Scientist: The target is an E2 ubiquitin-conjugating enzyme from Magnoliopsida.

Target sequence: MTSSSAPSRKALSKIASNRLQKELVEWQVNPPAGFKHKVTDNLQRWIIEVNGAPGTLYANETFELQVDFPEHYPMEAPQVIFLPPAPLHPHIYSNGHICLDILYDSWSPAMTVSSVCISILSMLSSSTVKVCF

Starting minibinder: MSSEYERRKRELRRRIKEFRRRFRRRRRRGGDRVMEIYFSILLSMLEDDDPDLDLIERFLDILEREVQ

The predicted pose of the binder on its target:
């Protein structure tokens, strides 16, 4: 007898759920400057409004990040992309994917969504050009 | 060991449940799913092995203010 079932979408592990709940509460109590979590009843996907920092190429612009949590967060990095329209930046693909090492090889379970967001805004703020990757 | 810690935990649990009761009474319809999620999170956090009572209380204070 072979298994023929379609793969089930995996819910968050208990560890991932507990970690995400704690981060959600920390965000409400101490939101990072320049960001707004648009909370919905789907806790496995965060939509975060990002305000371009003053004095940068992105001043007065607002973007949205979509964060998807894997089953074994925080042992695995979250998937983070910009929703359209994505900022024009040398390390951001036109489809919103972000070339930033902490989202891949340099991910650490000690990192949080807040620290990732701050790193992304830092990456945006350091650019001297508005061209896509 | 701290009996004050356990008393504070019990008081926070009572506050959360009373706030939830008041919220549900006023809202009558179950249309605020996010608030119900927040109640669930607050109660779950209190039952962790070493709950952060300061964080829980600050979150509860924010929620009570927003519902006013």

Colleague: All structures and effects of replacements here are inferred from computational predictions, not measured.

Scientist: What does L55E+F59I do to the binder?

Colleague: It ranks far lower than the starting design, our baseline. Both positions lie on binder helix 3, where Leu55 rests against target Val25, Glu26 and Val29, and Phe59 against target Val25 and Gln28. The variant has no reliable placement. A negative charge near target Glu26 and the loss of an aromatic ring could each hurt, but their effects aren't separated here.

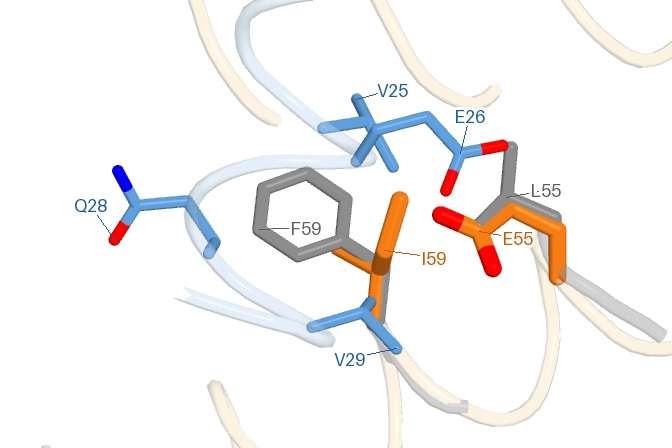
L55E+F59I overlaid on the baseline pose by target Val25, Glu26, Gln28 and Val29, with old side chains gray, new ones orange and target residues blue. Dashes in these pictures mark polar contacts in a single prediction; the discussion ignores those that don't recur across predictions.

Scientist: And R58F, on the same helix?

Colleague: It is predicted to be strongly deleterious. Binder Arg58 lies against target Val29, and with phenylalanine the docking becomes uncertain. Arginine may suit this spot because its aliphatic stem can touch valine while its charged tip stays in water.

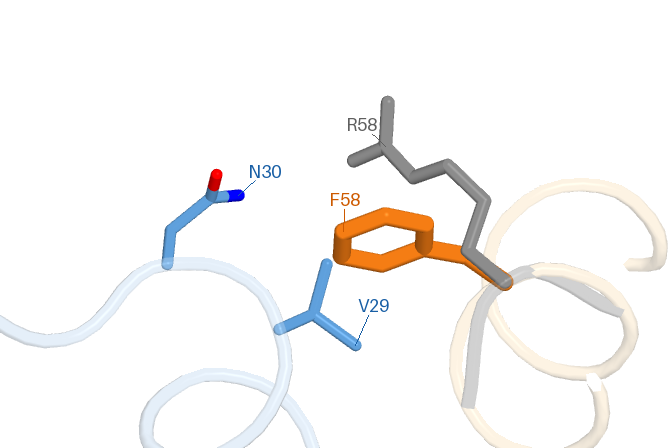
R58F overlaid on the baseline pose, beside target Val29 and Asn30.

Scientist: How does L55Y fare?

Colleague: It comes out far behind in the prediction. Leucine's fit against target Val25, Glu26 and Val29 gives way to a poorly defined complex. Tyrosine's large ring or its hydroxyl may be hard to accommodate against that target helix.

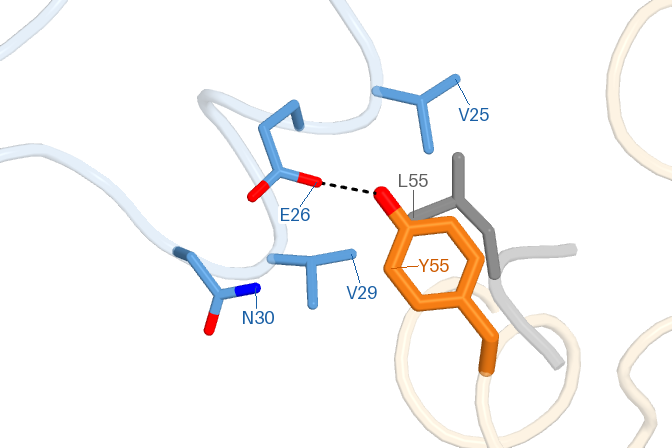
L55Y with target Val25, Glu26, Val29 and Asn30.

Scientist: What about L55F, the ring without the hydroxyl?

Colleague: That also ranks far lower, with no dependable arrangement against the target's two valines. So the hydroxyl alone is unlikely to explain the tyrosine result. Phenylalanine is hydrophobic like leucine, which suggests that size and shape matter here too.

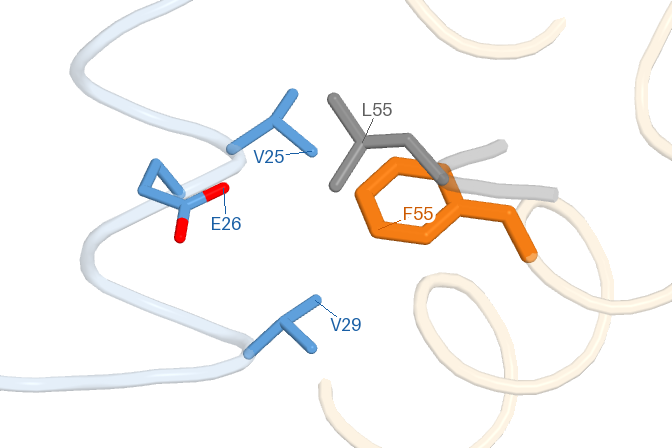
L55F with target Val25, Glu26 and Val29.

Scientist: And a positive charge there, L55R?

Colleague: It is a much poorer predicted binder. Arginine could in principle pair with target Glu26, but no convincing complex emerges. The likely cost is putting a long, charged side chain where leucine covers target Val25 and Val29.

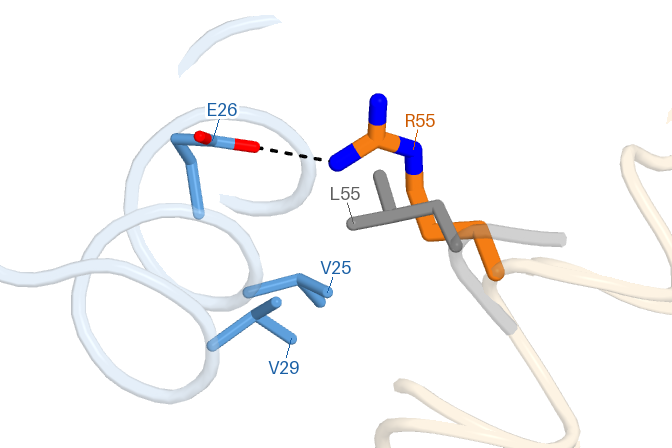
L55R beside target Val25, Glu26 and Val29.

Scientist: What happens with Y38P+F59L?

Colleague: The pair is predicted to destabilize the complex greatly. Tyr38, on binder helix 2, normally sits against target Leu24 and Val39, and the variant's position is unresolved. Proline removes that ring and tends to disrupt helices, while leucine shrinks the side chain facing target Val25 and Gln28. Either could contribute.

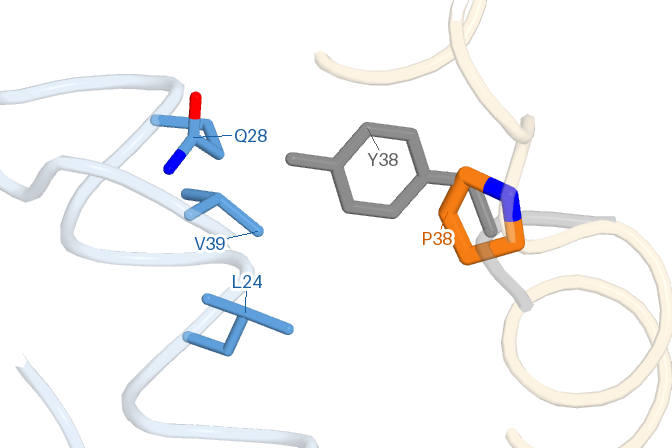
Y38P overlaid on the baseline pose, with target Leu24, Gln28 and Val39.

Scientist: How about Y38V+I41L?

Colleague: It falls far behind the baseline in the prediction. Binder Ile41, about a turn from Tyr38, contacts target Gln21, but the variant's contacts can't be trusted. Valine may be too short to reach target Leu24 and Val39, and leucine changes the branching at position 41. Neither replacement is isolated.

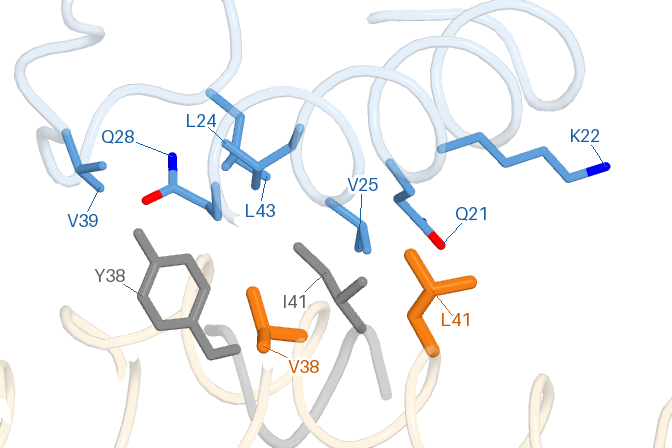
Y38V+I41L with target residues including Gln21, Leu24 and Val39.

Scientist: What does R33Y do?

Colleague: It ranks lower. Arg33, on binder helix 2, lies against target Asp41 and forms a salt bridge with it, whereas tyrosine finds no lasting partner. Binder Val34 also loses target Thr40. Binder Ile41 gains contact with target Leu24, and binder Ser44 a hydrogen bond to target Gln21, but these apparently don't repay the losses.

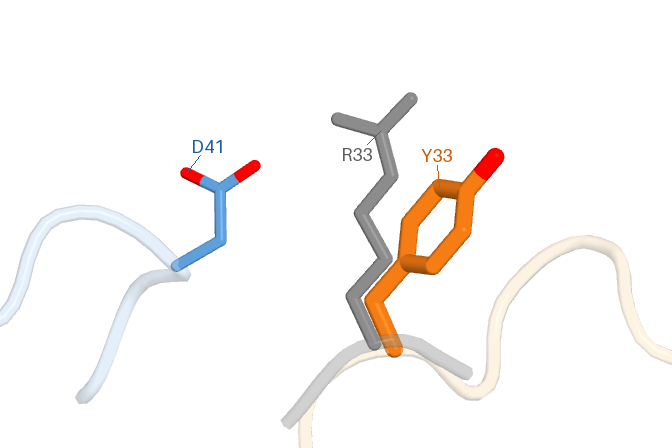
R33Y with target Asp41.

Scientist: And V34I+F59I?

Colleague: It is predicted to be highly deleterious, and the binder docks differently. Binder Val34 touches target Val39 and Thr40, but Ile34 meets Gln21 and Leu24 on the target helix. Binder position 59 moves the opposite way, from target Val25 and Gln28 to the loop residues Thr40 and Asp41. Keeping both side chains hydrophobic isn't enough to preserve the modelled orientation.

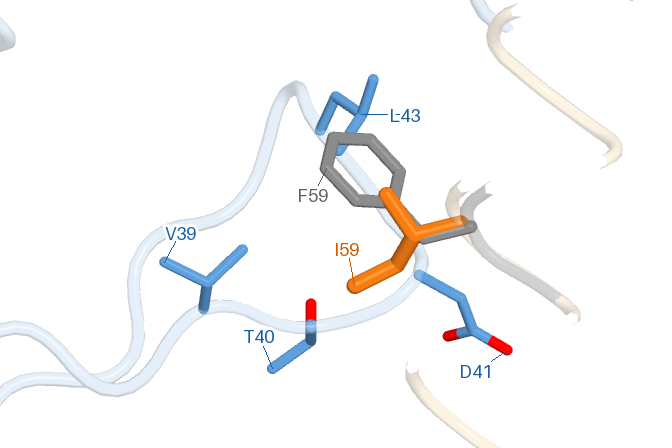
F59I with the old binder overlaid on the new pose, near target Val39, Thr40, Asp41 and Leu43.

Scientist: What about F59L alone?

Colleague: It ranks far lower, with no well-defined docking. Leucine probably can't reproduce the broad face that phenylalanine presents to target Val25 and Gln28. Since this replacement is damaging by itself, the earlier Y38P+F59L result can't be pinned on proline.

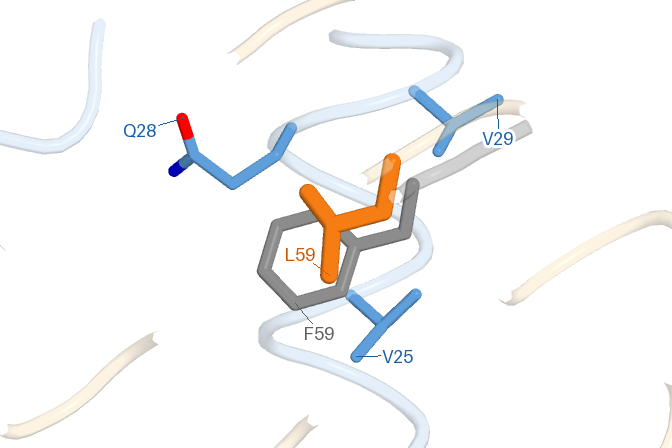
L59, from F59L, with target Val25, Gln28 and Val29.

Scientist: And the polar replacement F59Q?

Colleague: It too is a far poorer predicted binder. Glutamine might conceivably hydrogen-bond to target Gln28, but the binder finds no credible placement. Losing the ring's nonpolar cover over target Val25 is a plausible reason.

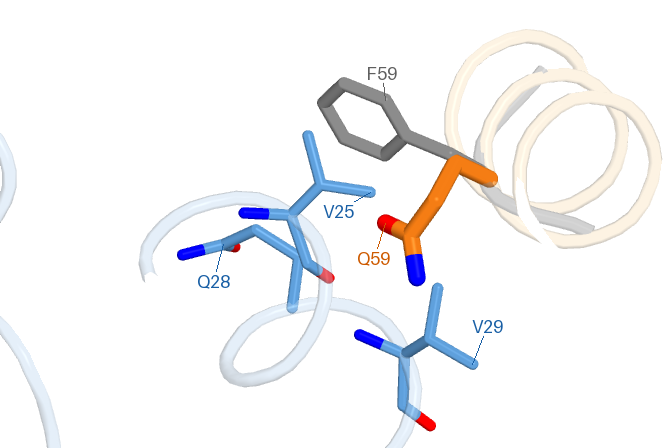
F59Q overlaid on the baseline pose, by target Val25, Gln28 and Val29.

Scientist: How does I41Y+S44D compare?

Colleague: It comes out far behind in the prediction. Where binder Ile41 touches target Gln21, Tyr41 also reaches target Leu24 and Leu43 and makes a backbone hydrogen bond with Gln21. Binder Met45 picks up Gln21 too, while Asp44, like the serine it replaces, only grazes it. These contacts don't explain the drop, though an unpaired charge near the interface might be costly.

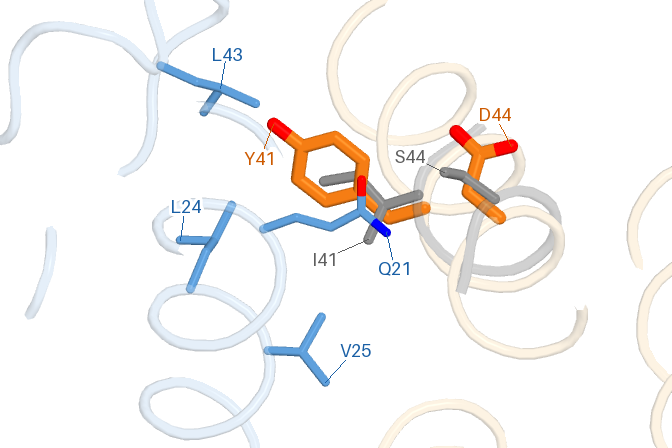
I41Y+S44D with target Gln21, Leu24, Val25 and Leu43.

Scientist: What is the outcome for I37G+R58V?

Colleague: It is predicted to destabilize the complex severely. Binder Ile37 normally leans on target Asp41 and Leu43, and Arg58 on target Val29, but the variant can't be placed with confidence. Glycine removes a side chain, valine shortens one, and both are weaker helix formers, so packing and helix stability may each suffer.

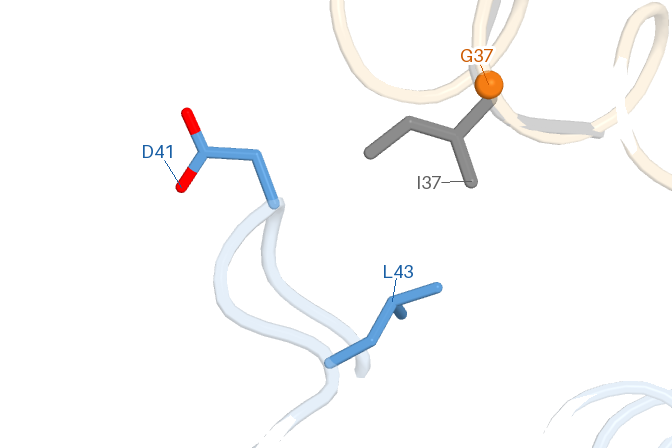
I37G overlaid on the baseline pose, beside target Asp41 and Leu43.

Scientist: And R33K+L55N?

Colleague: That ranks far lower, and its binding geometry is uncertain. Lysine retains the charge that pairs with target Asp41, though with a different shape, while asparagine puts a polar amide against target Val25 and Val29. The other Leu55 variants make asparagine the likelier culprit, but that doesn't clear lysine.

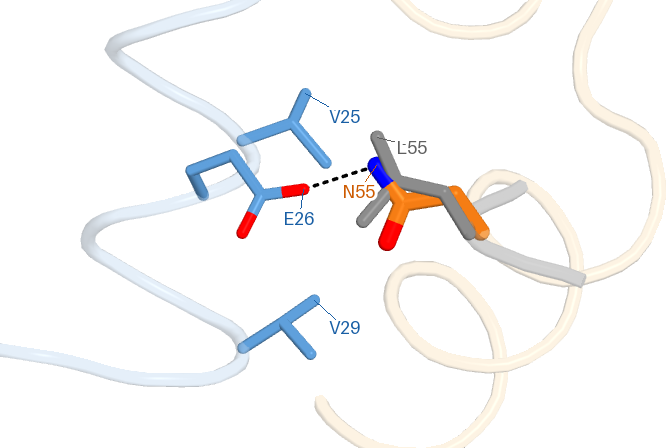
L55N with target Val25, Glu26 and Val29.

Scientist: What does S44N do?

Colleague: It ranks far higher and becomes the baseline. Ser44, on binder helix 2, only brushes target Gln21, whereas Asn44 hydrogen-bonds to both Asn18 and Gln21 on the target helix. Asparagine reaches farther than serine, and its neutral amide can both donate and accept hydrogen bonds, which probably suits these two polar neighbors.

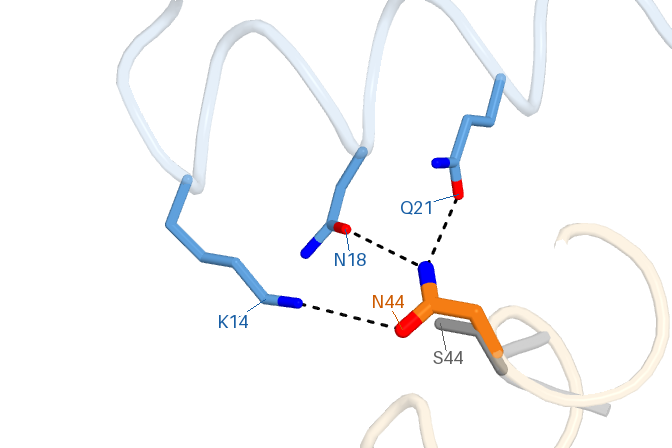
S44N with target Lys14, Asn18 and Gln21.

Scientist: With Asn44 in place, what about R33Q+V34Y?

Colleague: It is predicted to be strongly deleterious relative to the new baseline. Binder Gln33 loses the salt bridge to target Asp41 and makes no consistent contact. Tyr34 keeps valine's partners, target Val39 and Thr40, and adds Asp41. Losing the charge pair is a reasonable explanation, in line with R33Y, although tyrosine's bulk may also matter.

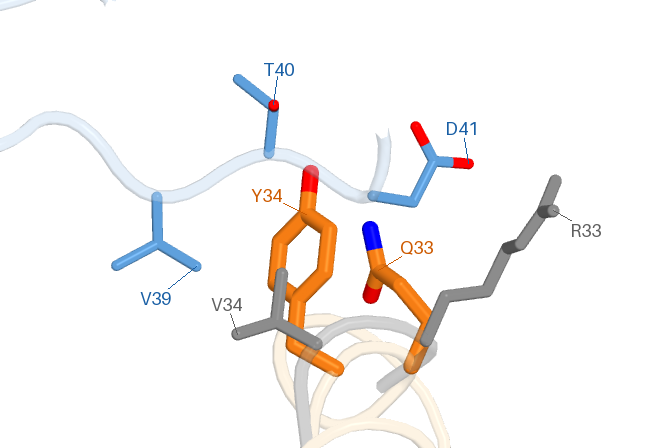
R33Q+V34Y with target Val39, Thr40 and Asp41.

Scientist: How does I37T+F59Y fare?

Colleague: It is a much poorer predicted binder, with no trustworthy pose despite keeping Asn44. Threonine offers less nonpolar surface to target Asp41 and Leu43, and tyrosine adds a hydroxyl to the ring beside target Val25 and Gln28. Either polar group might be unwelcome, and this pair doesn't tell us which.

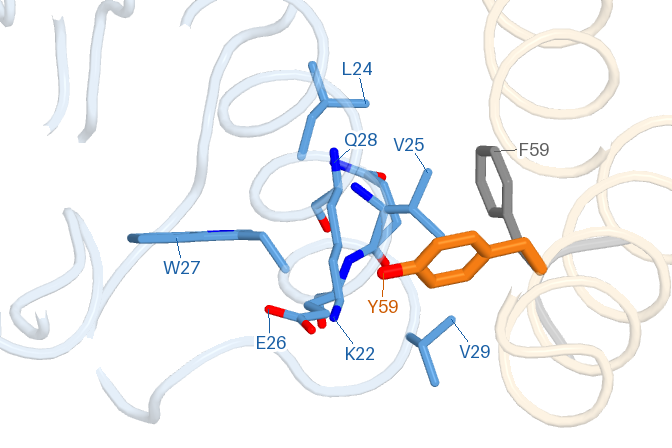
F59Y overlaid on the baseline pose, with target residues including Val25, Gln28 and Val29.

Scientist: And I37M+I62L?

Colleague: It is predicted to be beneficial, and both replacements join Asn44 in the baseline. Binder Met37 keeps contact with target Asp41 but gives up Leu43. On helix 3, Leu62 meets target Gln28, where isoleucine meets Val29. Binder Phe59 now also reaches target Val29, and binder Met45 gains target Lys22. Replacing two beta-branched residues may let the helices settle more comfortably, but neither replacement can be credited alone.

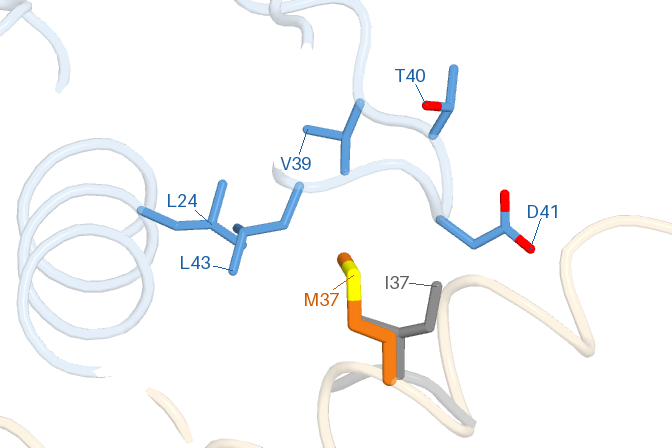
I37M with target Leu24, Val39, Thr40, Asp41 and Leu43.

Scientist: Which design is best overall?

Colleague: The one carrying I37M+S44N+I62L, which ranks far higher than the start. Its interface is confidently predicted and includes a salt bridge between binder loop residue Asp48 and target Lys22.

Final sequence: MSSEYERRKRELRRRIKEFRRRFRRRRRRGGDRVMEMYFSILLNMLEDDDPDLDLIERFLDLLEREVQ

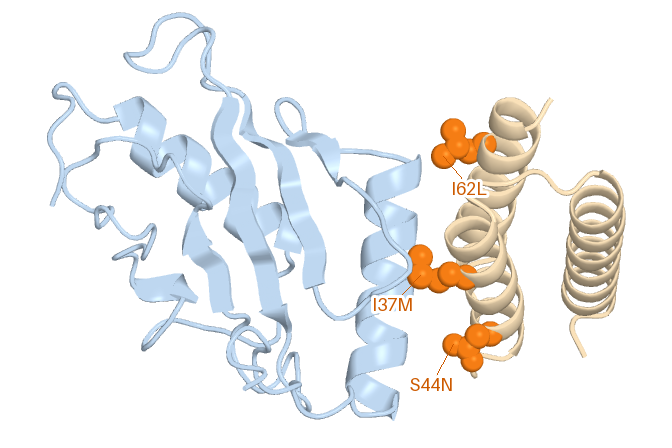
The final complex, with the target pale blue, the binder pale orange and the side chains from I37M+S44N+I62L as orange spheres.

Scientist: So what does this target want from a binder?

Colleague: The predictions favor closely fitted hydrophobic side chains over target Val25 and Val29: leucine at binder position 55 and phenylalanine at 59, flanked by Met45 and Arg58. They also favor matched polar partners, with asparagine at 44 for target Asn18 and Gln21, and arginine at 33 for target Asp41. Methionine at 37 and leucine at 62 are favored as a pair. Binder Val34, Tyr38 and Ile41 supply packing across the target loop and helix, though their replacements appear only in combinations.

The predictions argue against aromatic or charged residues at 55, smaller side chains at 59, phenylalanine at 58 and removing the positive charge at 33. Proline and glycine in helix 2 are chemically suspect, but untested alone. Extra contacts from a bulkier residue don't by themselves make a better predicted binder.